# Side-chain swaps in a nanobody against an IPExxxVDY family protein

The target, an IPExxxVDY family protein from Flavobacteriaceae (possibly a single domain of it): MIQFDMCESLIILDQSKNGILTFCNRSKLFQLIFNNLCFELYEWELDAFKEYIHQLDASYWEKQLKHWSQQRKIPISVGKKHFIVLVNKEELIEIKQLLRYEKLQPELIGYHDIDYTFIEN

The starting nanobody: QVQLQESGGGLVQAGDSLRLSCTTSGSLSSLKLVGWFRQAPGEEREFGASIYGGTITNYADSVKGRFTISRDNAKNTVYLQMNSLKAEDTAVYYCAAALRFGFGRPEDFDYWGQGTQVTVSS

Co-folded model of the target and the binder:
Amino acid sequence: MIQFDMCESLIILDQSKNGILTFCNRSKLFQLIFNNLCFELYEWELDAFKEYIHQLDASYWEKQLKHWSQQRKIPISVGKKHFIVLVNKEELIEIKQLLRYEKLQPELIGYHDIDYTFIEN
Amino acid sequence: QVQLQESGGGLVQAGDSLRLSCTTSGSLSSLKLVGWFRQAPGEEREFGASIYGGTITNYADSVKGRFTISRDNAKNTVYLQMNSLKAEDTAVYYCAAALRFGFGRPEDFDYWGQGTQVTVSS
């Protein structure tokens, strides 16, 4: 049974041309959706993925695979599902931007200091 | 085929520290993801900590700030430093490893040790 649509308190943390990052307050899971991919991750899994993505060397892979006819040459390991996601450099940059959401915003504002009508700047 | 062997478990009192070691039969540098899981009787195996490469560490909330994972590729050894131990840390601790990045779920790991018992008395 797929539970994507059952989150009553879904929060959009960031959005891009091809992706969206959300948080479900009920399940405490983040959803990173990019094109046809959806990752459901606990915060600590998302933090690890963020660091992994930032360490990927796009130039290395583009050079190693320069003779491939495929346009997506940068492999992203996504766990033991025997599944490698291939992206191009522009997509990698977009994923990096989605993963730069300000998770410190709760600490700077404090969940206990907000009635969730959010502070206007 | 890589083999993992944990050591350093035992009986300690709450508040004590304990350091677990995991030695590999092959080159640790080829095992990009290494982690520690734990399992209390009657419960599912629970993620504790992982390290990807030399720098990307990850911890379950229940151990964050108290446990530190590290690796020494020259000694083919992974460590788990456990400080401020609590009775709820009592479990069999398993070392696990994989060739590529993963999210710290059991199915992300290719190789598993036999486990070492850690018992924390109050």

The site combines a helical stretch of the target (E43 to Q55), strand residues F39 to L41, and loops at Y42 and S77 to K80. The nanobody reaches it mainly through its CDR2 and CDR3 loops. Every structure and binding outcome here is computed, not measured.

Residues belong to the nanobody unless marked as the target's, and numbering runs sequentially along each chain. Each round modifies the reference, meaning the best design so far, and is judged against it.

## Round 1: R100L/F101Y/G102L/F109Y

Q: Verdict on R100L/F101Y/G102L/F109Y?

A: Detrimental, by prediction, with no reliable binding pose. Among these CDR3 positions, F101 does the most, nestling against target A48, F49, Y52 and S77. R100 and G102 only graze the target, and F109 has no lasting contact. Tyrosine's hydroxyl may suit that largely nonpolar patch poorly, or leucine may crowd position 102.

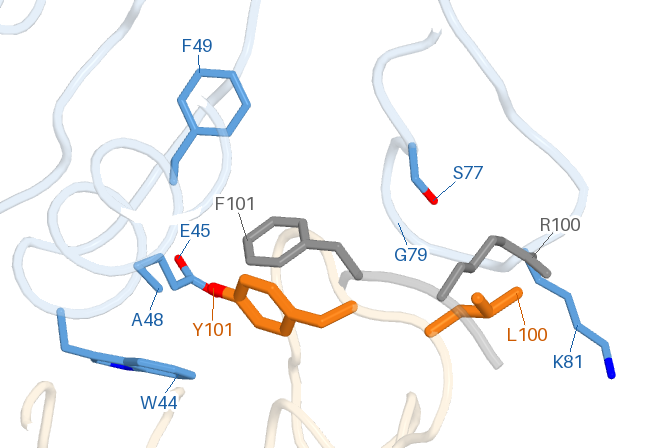
F101Y and R100L near target A48, F49, S77 and G79, with old side chains gray, new ones orange and target residues blue. Each close-up shows one of several predicted models, with close polar atoms joined by dashes; the text follows the consensus of the predictions, so the two can differ.

## Round 2: T55Y/I56Y/Y59V/R100T

Q: Is T55Y/I56Y/Y59V/R100T predicted to improve on the reference?

A: No, a large step backward, and its placement is uncertain. In CDR2, T55 hydrogen-bonds to target Q55, while I56 rests against target E51, Y52 and Q55. Adjacent tyrosines may be too bulky so close to the helix. Y59 and R100 have only marginal contacts to lose.

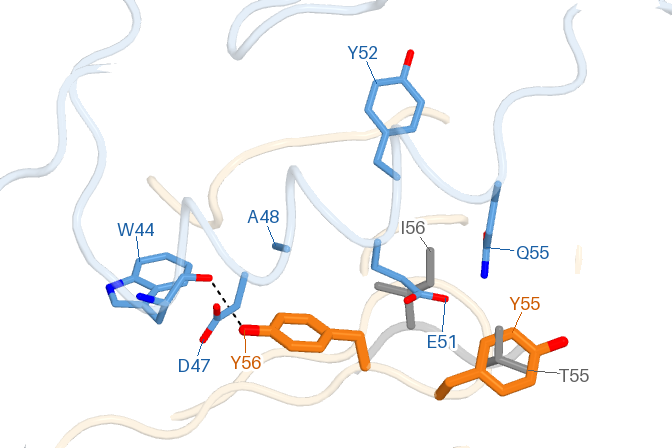
I56Y and T55Y beside target E51, Y52 and Q55.

## Round 3: Y52I/N58V/F101Y/D110E

Q: Is Y52I/N58V/F101Y/D110E a stronger binder?

A: No, it is predicted to be much weaker, without a dependable pose. Nanobody Y52 loses the ring that meets target Y52, and valine cannot reproduce N58's hydrogen bond to the backbone of target W44. F101 again gains a hydroxyl, while D110 has no steady contact. The cost could lie in either loop.

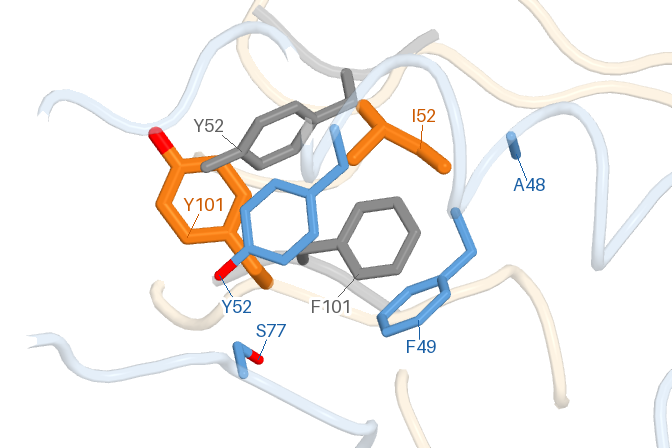
F101Y and Y52I, overlaid on the earlier pose, with target A48, F49 and Y52.

## Round 4: Y59E/F103H

Q: Does Y59E/F103H represent an improvement in binding?

A: No, a large predicted regression, with no convincing fit. F103 occupies a mostly hydrophobic pocket lined by target F39, L41, E45, F49 and V78. Histidine keeps a ring but is smaller and more polar, probably a poor match. Y59E also puts negative charge near an acidic helix, where the tyrosine brushes target W44.

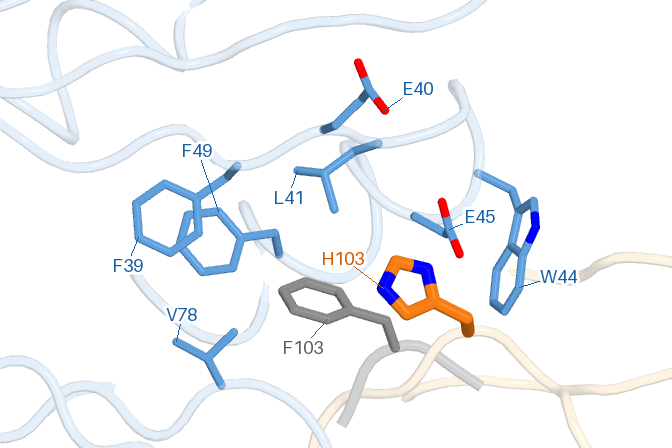
F103H among target F39, L41, F49 and V78.

## Round 5: T57S/Y59F/G104D/F109I

Q: Verdict on T57S/Y59F/G104D/F109I?

A: Strongly detrimental in the model, which cannot place it reliably. The old contacts explain little: T57 and Y59 skim the target, and G104 and F109 make no steady contact. One possibility is that aspartate at 104 is repelled by nearby target E45.

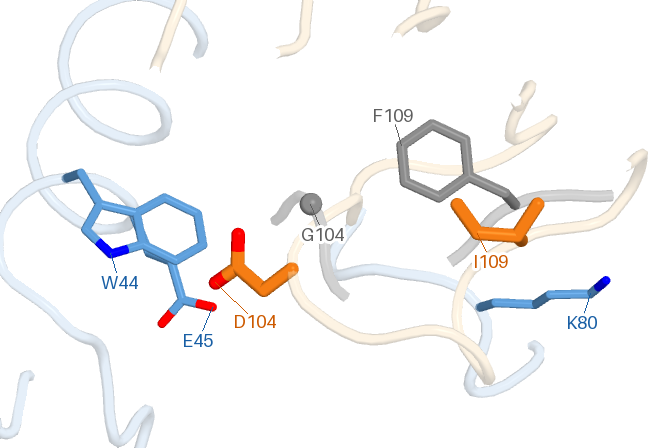
G104D and F109I, overlaid on the earlier pose, with target W44, E45 and K80.

## Round 6: R100D/G104S

Q: Would you expect R100D/G104S to improve on the reference?

A: Yes, a large predicted improvement, and it becomes the reference. Where glycine had no steady contact, S104 hydrogen-bonds to target W44 and E45, and its backbone also bonds to E45. D100 settles against target S77, which arginine only grazed, and R105 gains contact with target Y42.

Serine seems small and polar enough to fit beside the glutamate, while removing arginine may ease repulsion near target K80. The two swaps share the credit.

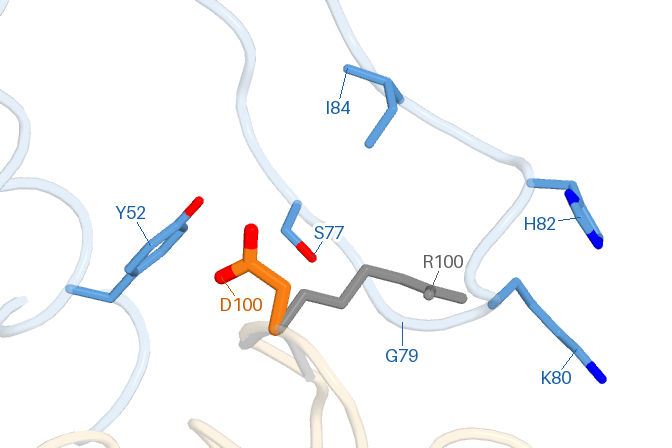
R100D near target S77, G79, K80 and H82.

## Round 7: T55S/Y59V/F103N/S104N

Q: Is T55S/Y59V/F103N/S104N a stronger binder?

A: No, it is computed to be far weaker, and no trustworthy pose emerges. Asparagine at 103 likely leaves the hydrophobic pocket underfilled, and at 104 it may be too long to copy serine's bonds. T55S keeps a hydroxyl that could still reach target Q55, and Y59V alters a fringe contact.

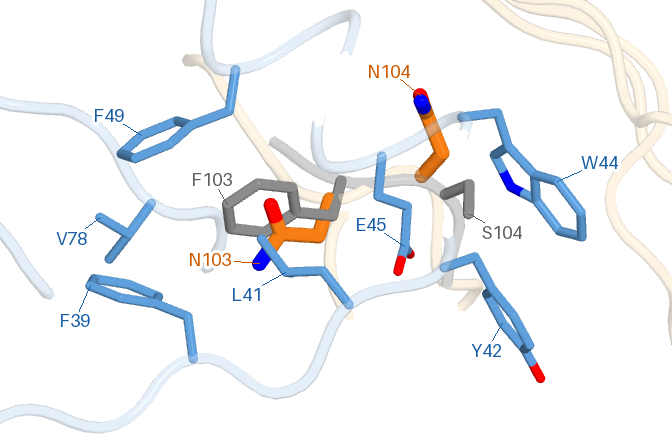
F103N and S104N, overlaid on the earlier pose, with target F39, L41, W44 and E45.

## Round 8: F101H/G102S

Q: Does F101H/G102S represent an improvement in binding?

A: No, a steep predicted regression, with the pose unresolved. In the reference, F101 joins ring packing to backbone hydrogen bonds with target S77 and G79. Histidine makes that ring polar, and serine adds a hydroxyl beside target V78 and G79. Either could unsettle this close approach.

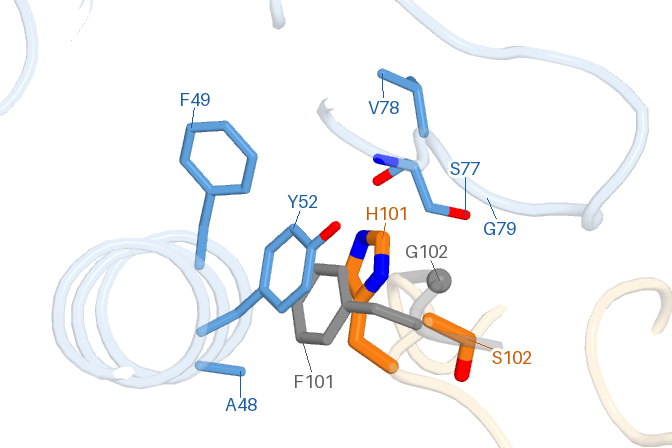
F101H and G102S near target F49, Y52, V78 and G79.

## Round 9: G102V/S104Y/R105N/D108W

Q: Verdict on G102V/S104Y/R105N/D108W?

A: Heavily detrimental by prediction, with no credible pose. R105 forms a salt bridge with target E45, bonds to the backbone of target E40 and leans on target Y42. Asparagine lacks both its charge and its reach. The other swaps all add bulk, and removing D108's negative charge near target E45 does not rescue the set.

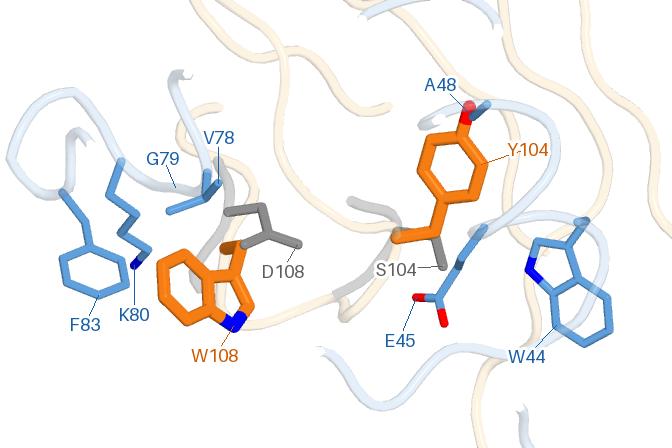
S104Y and D108W near target W44, E45, G79 and K80.

## Round 10: Y52F/N58D/F101R/S104M

Q: Is Y52F/N58D/F101R/S104M predicted to be a step up from the reference?

A: No, a long step backward, and its position is unclear. F101R puts charge into a nonpolar patch, S104M removes a hydrogen-bonding hydroxyl, and N58D brings an acid toward the acidic helix. Each is a plausible cost. Y52F looks milder, since it keeps the ring facing target Y52.

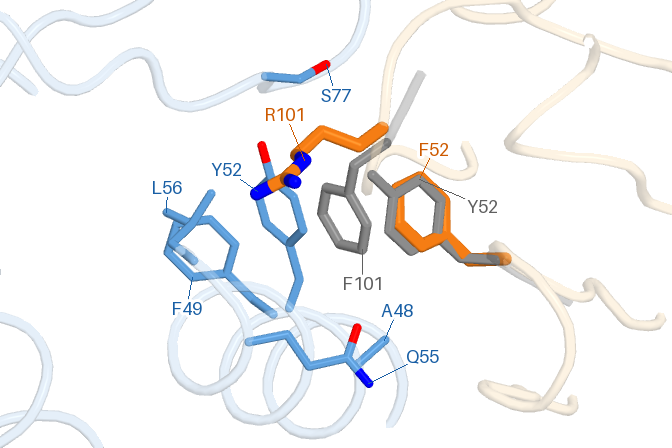
F101R and Y52F, overlaid on the earlier pose, with target A48, F49 and Y52.

## Round 11: I56V/F103L

Q: Is I56V/F103L a stronger binder?

A: No, it is predicted to be much weaker and lacks a reliable pose, although both swaps are conservative. Valine trims a side chain lying along the target helix. Leucine keeps position 103 hydrophobic but gives up the flat ring beside target F39 and F49, so shape may matter in that pocket too.

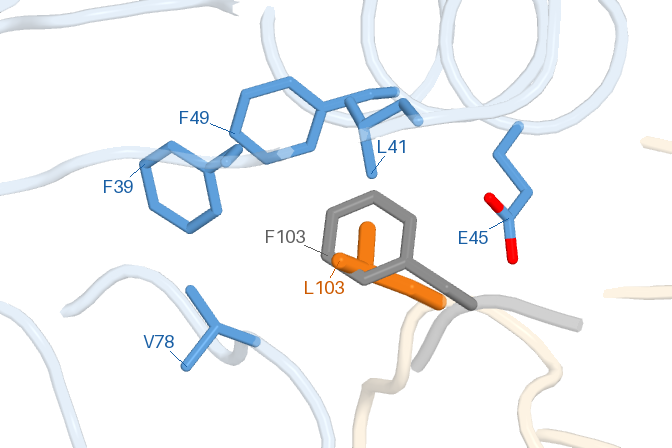
F103L, overlaid on the earlier pose, among target F39, L41, F49 and V78.

## Round 12: F101L/R105K

Q: Does F101L/R105K represent an improvement in binding?

A: No, a large computed regression, and the nanobody shifts. L101 still meets target A48, F49 and Y52 but loses the backbone bonds to target S77 and G79. K105 holds no steady contact, suggesting that charge alone cannot replace arginine's broad hydrogen-bonding tip.

Framework F47 leaves target W44, and I56 leaves target Y52 and Q55. New contacts, from K32 to target Q55 and from nanobody Y52 to target A48 and E51, do not compensate.

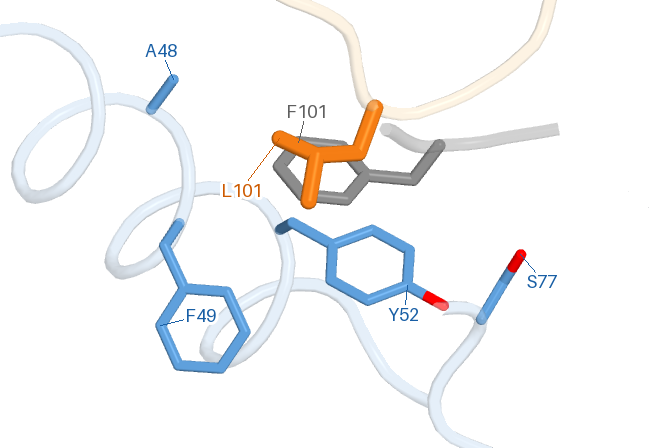
F101L with target A48, F49, Y52 and S77.

## Round 13: Y59F/D100L/F101L/D110I

Q: Verdict on Y59F/D100L/F101L/D110I?

A: Sharply detrimental in the prediction, with no settled fit. F101 loses its ring again, this time with R105 intact. D100, against target S77, and D110, against target K81, both turn hydrophobic, which may forfeit attraction to this lysine-bearing loop. Y59F changes only a peripheral residue.

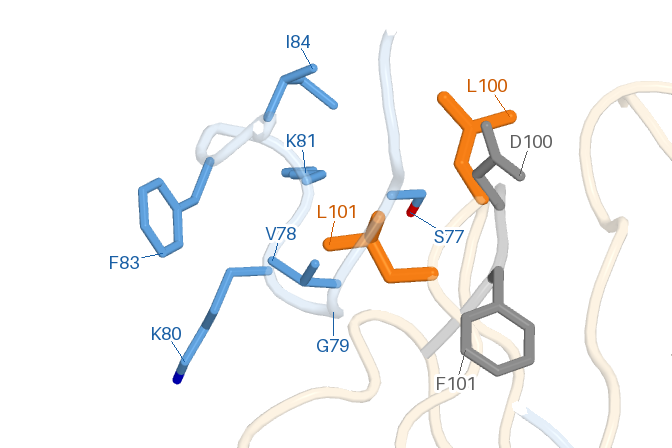
F101L and D100L, overlaid on the earlier pose, near target S77, G79, K80 and K81.

## Round 14: I56S/N58H/G102A/D108G

Q: Would you expect I56S/N58H/G102A/D108G to improve on the reference?

A: Yes, a predicted improvement, and it becomes the reference. S56 trades isoleucine's packing for a hydrogen bond to target E51. H58 bonds to the same glutamate and lies against target D47 and A48, while framework A60 now meets target W44. G108 removes a negative charge near target E45, and A102, like glycine, only skims target V78 and G79.

Better polar matching plausibly explains the gain, though no swap is isolated. S104 loses its side-chain bonds to target W44 and E45, so these appear dispensable here.

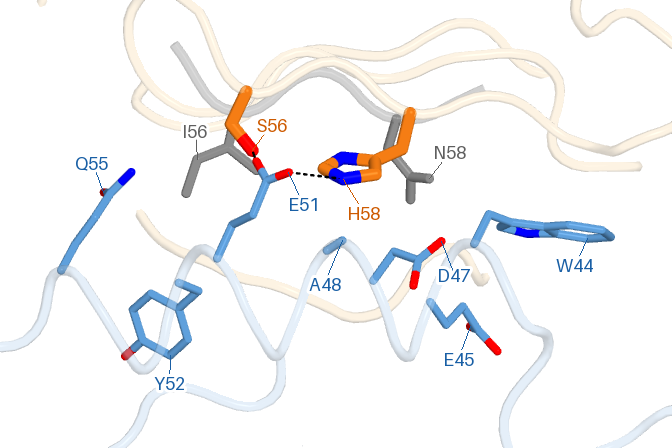
N58H and I56S beside target D47, A48 and E51.

## Round 15: F101M/R105H

Q: Is F101M/R105H a stronger binder?

A: No, it is modelled as far weaker, with an uncertain pose. Flexible methionine may not brace against target F49 and Y52 as a ring does. Histidine is shorter than arginine and mostly neutral, so the salt bridge to target E45 is unlikely to survive.

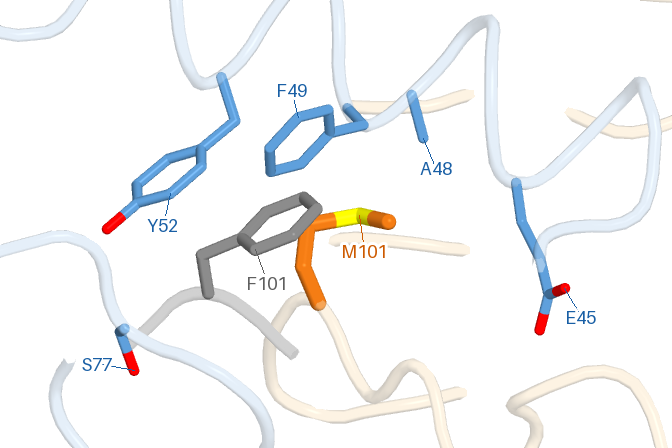
F101M with target A48, F49, Y52 and S77.

## Round 16: S56E/H58R/R105K/E107Y

Q: Does S56E/H58R/R105K/E107Y represent an improvement in binding?

A: No, a major predicted regression, with no dependable placement. S56E sets an acid against target E51, and R105K again removes arginine's tip. H58R offers a complementary charge but may be too long for histidine's niche. E107 only brushes target K80.

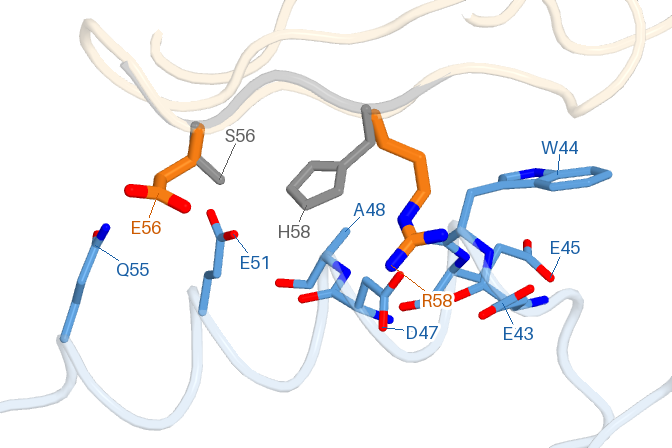
H58R and S56E, overlaid on the earlier pose, with target D47, A48 and E51.

## Round 17: S56L/E107I

Q: Verdict on S56L/E107I?

A: Strongly detrimental by prediction, with no clear pose. Leucine cannot hydrogen-bond to target E51, and isoleucine removes an acid near target K80. Since earlier references carry isoleucine at 56, hydrophobicity there is not a sufficient explanation, and the contacts leave the size of the drop unexplained.

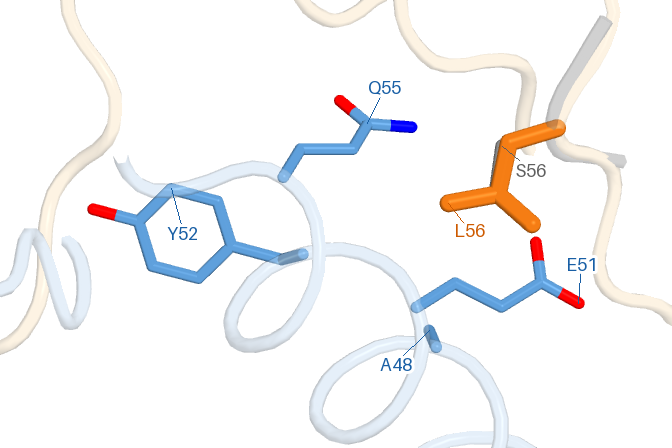
S56L, overlaid on the earlier pose, beside target E51, Y52 and Q55.

## The final design

The best design comes from round 14 and carries I56S/N58H/R100D/G102A/G104S/D108G. Its modelled interface is confident, and it is predicted to bind far better than the start.

Its sequence: QVQLQESGGGLVQAGDSLRLSCTTSGSLSSLKLVGWFRQAPGEEREFGASIYGGTSTHYADSVKGRFTISRDNAKNTVYLQMNSLKAEDTAVYYCAAALDFAFSRPEGFDYWGQGTQVTVSS

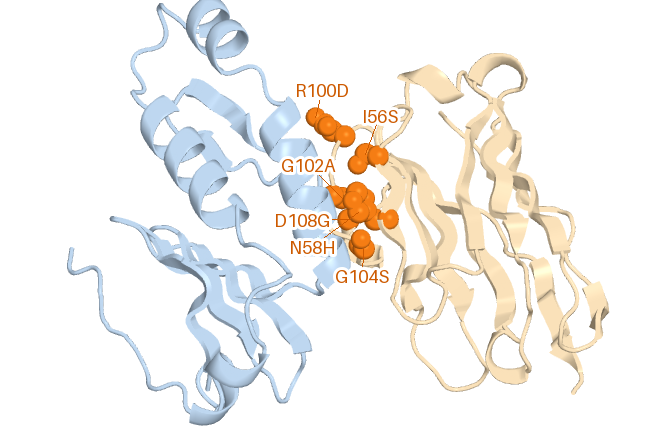
The final complex, with the target pale blue, the nanobody pale orange and side chains that differ from the start as orange spheres.

## What this target wants

The predictions favor a CDR3 anchored by phenylalanine at 101, against target A48, F49 and Y52, and at 103, in the pocket formed by target F39, L41, F49 and V78. They also favor arginine at 105, reaching target E40, Y42 and E45. Every variant replacing one of these fares worse, even with similar chemistry.

Around those anchors, they favor compact residues: aspartate at 100, glycine or alanine at 102, serine at 104 and glycine at 108. In CDR2, serine at 56 and histidine at 58 hydrogen-bond to target E51, while nanobody Y52 meets target Y52. Framework F47, A60 and D61 cover target W44, although D61 remains close to the like-charged target E43.

They disfavor bulk at 102 and 104, polar replacements for the phenylalanines, and new acids facing target E45 or E51. Because every round combines swaps, these preferences for individual positions remain inferences.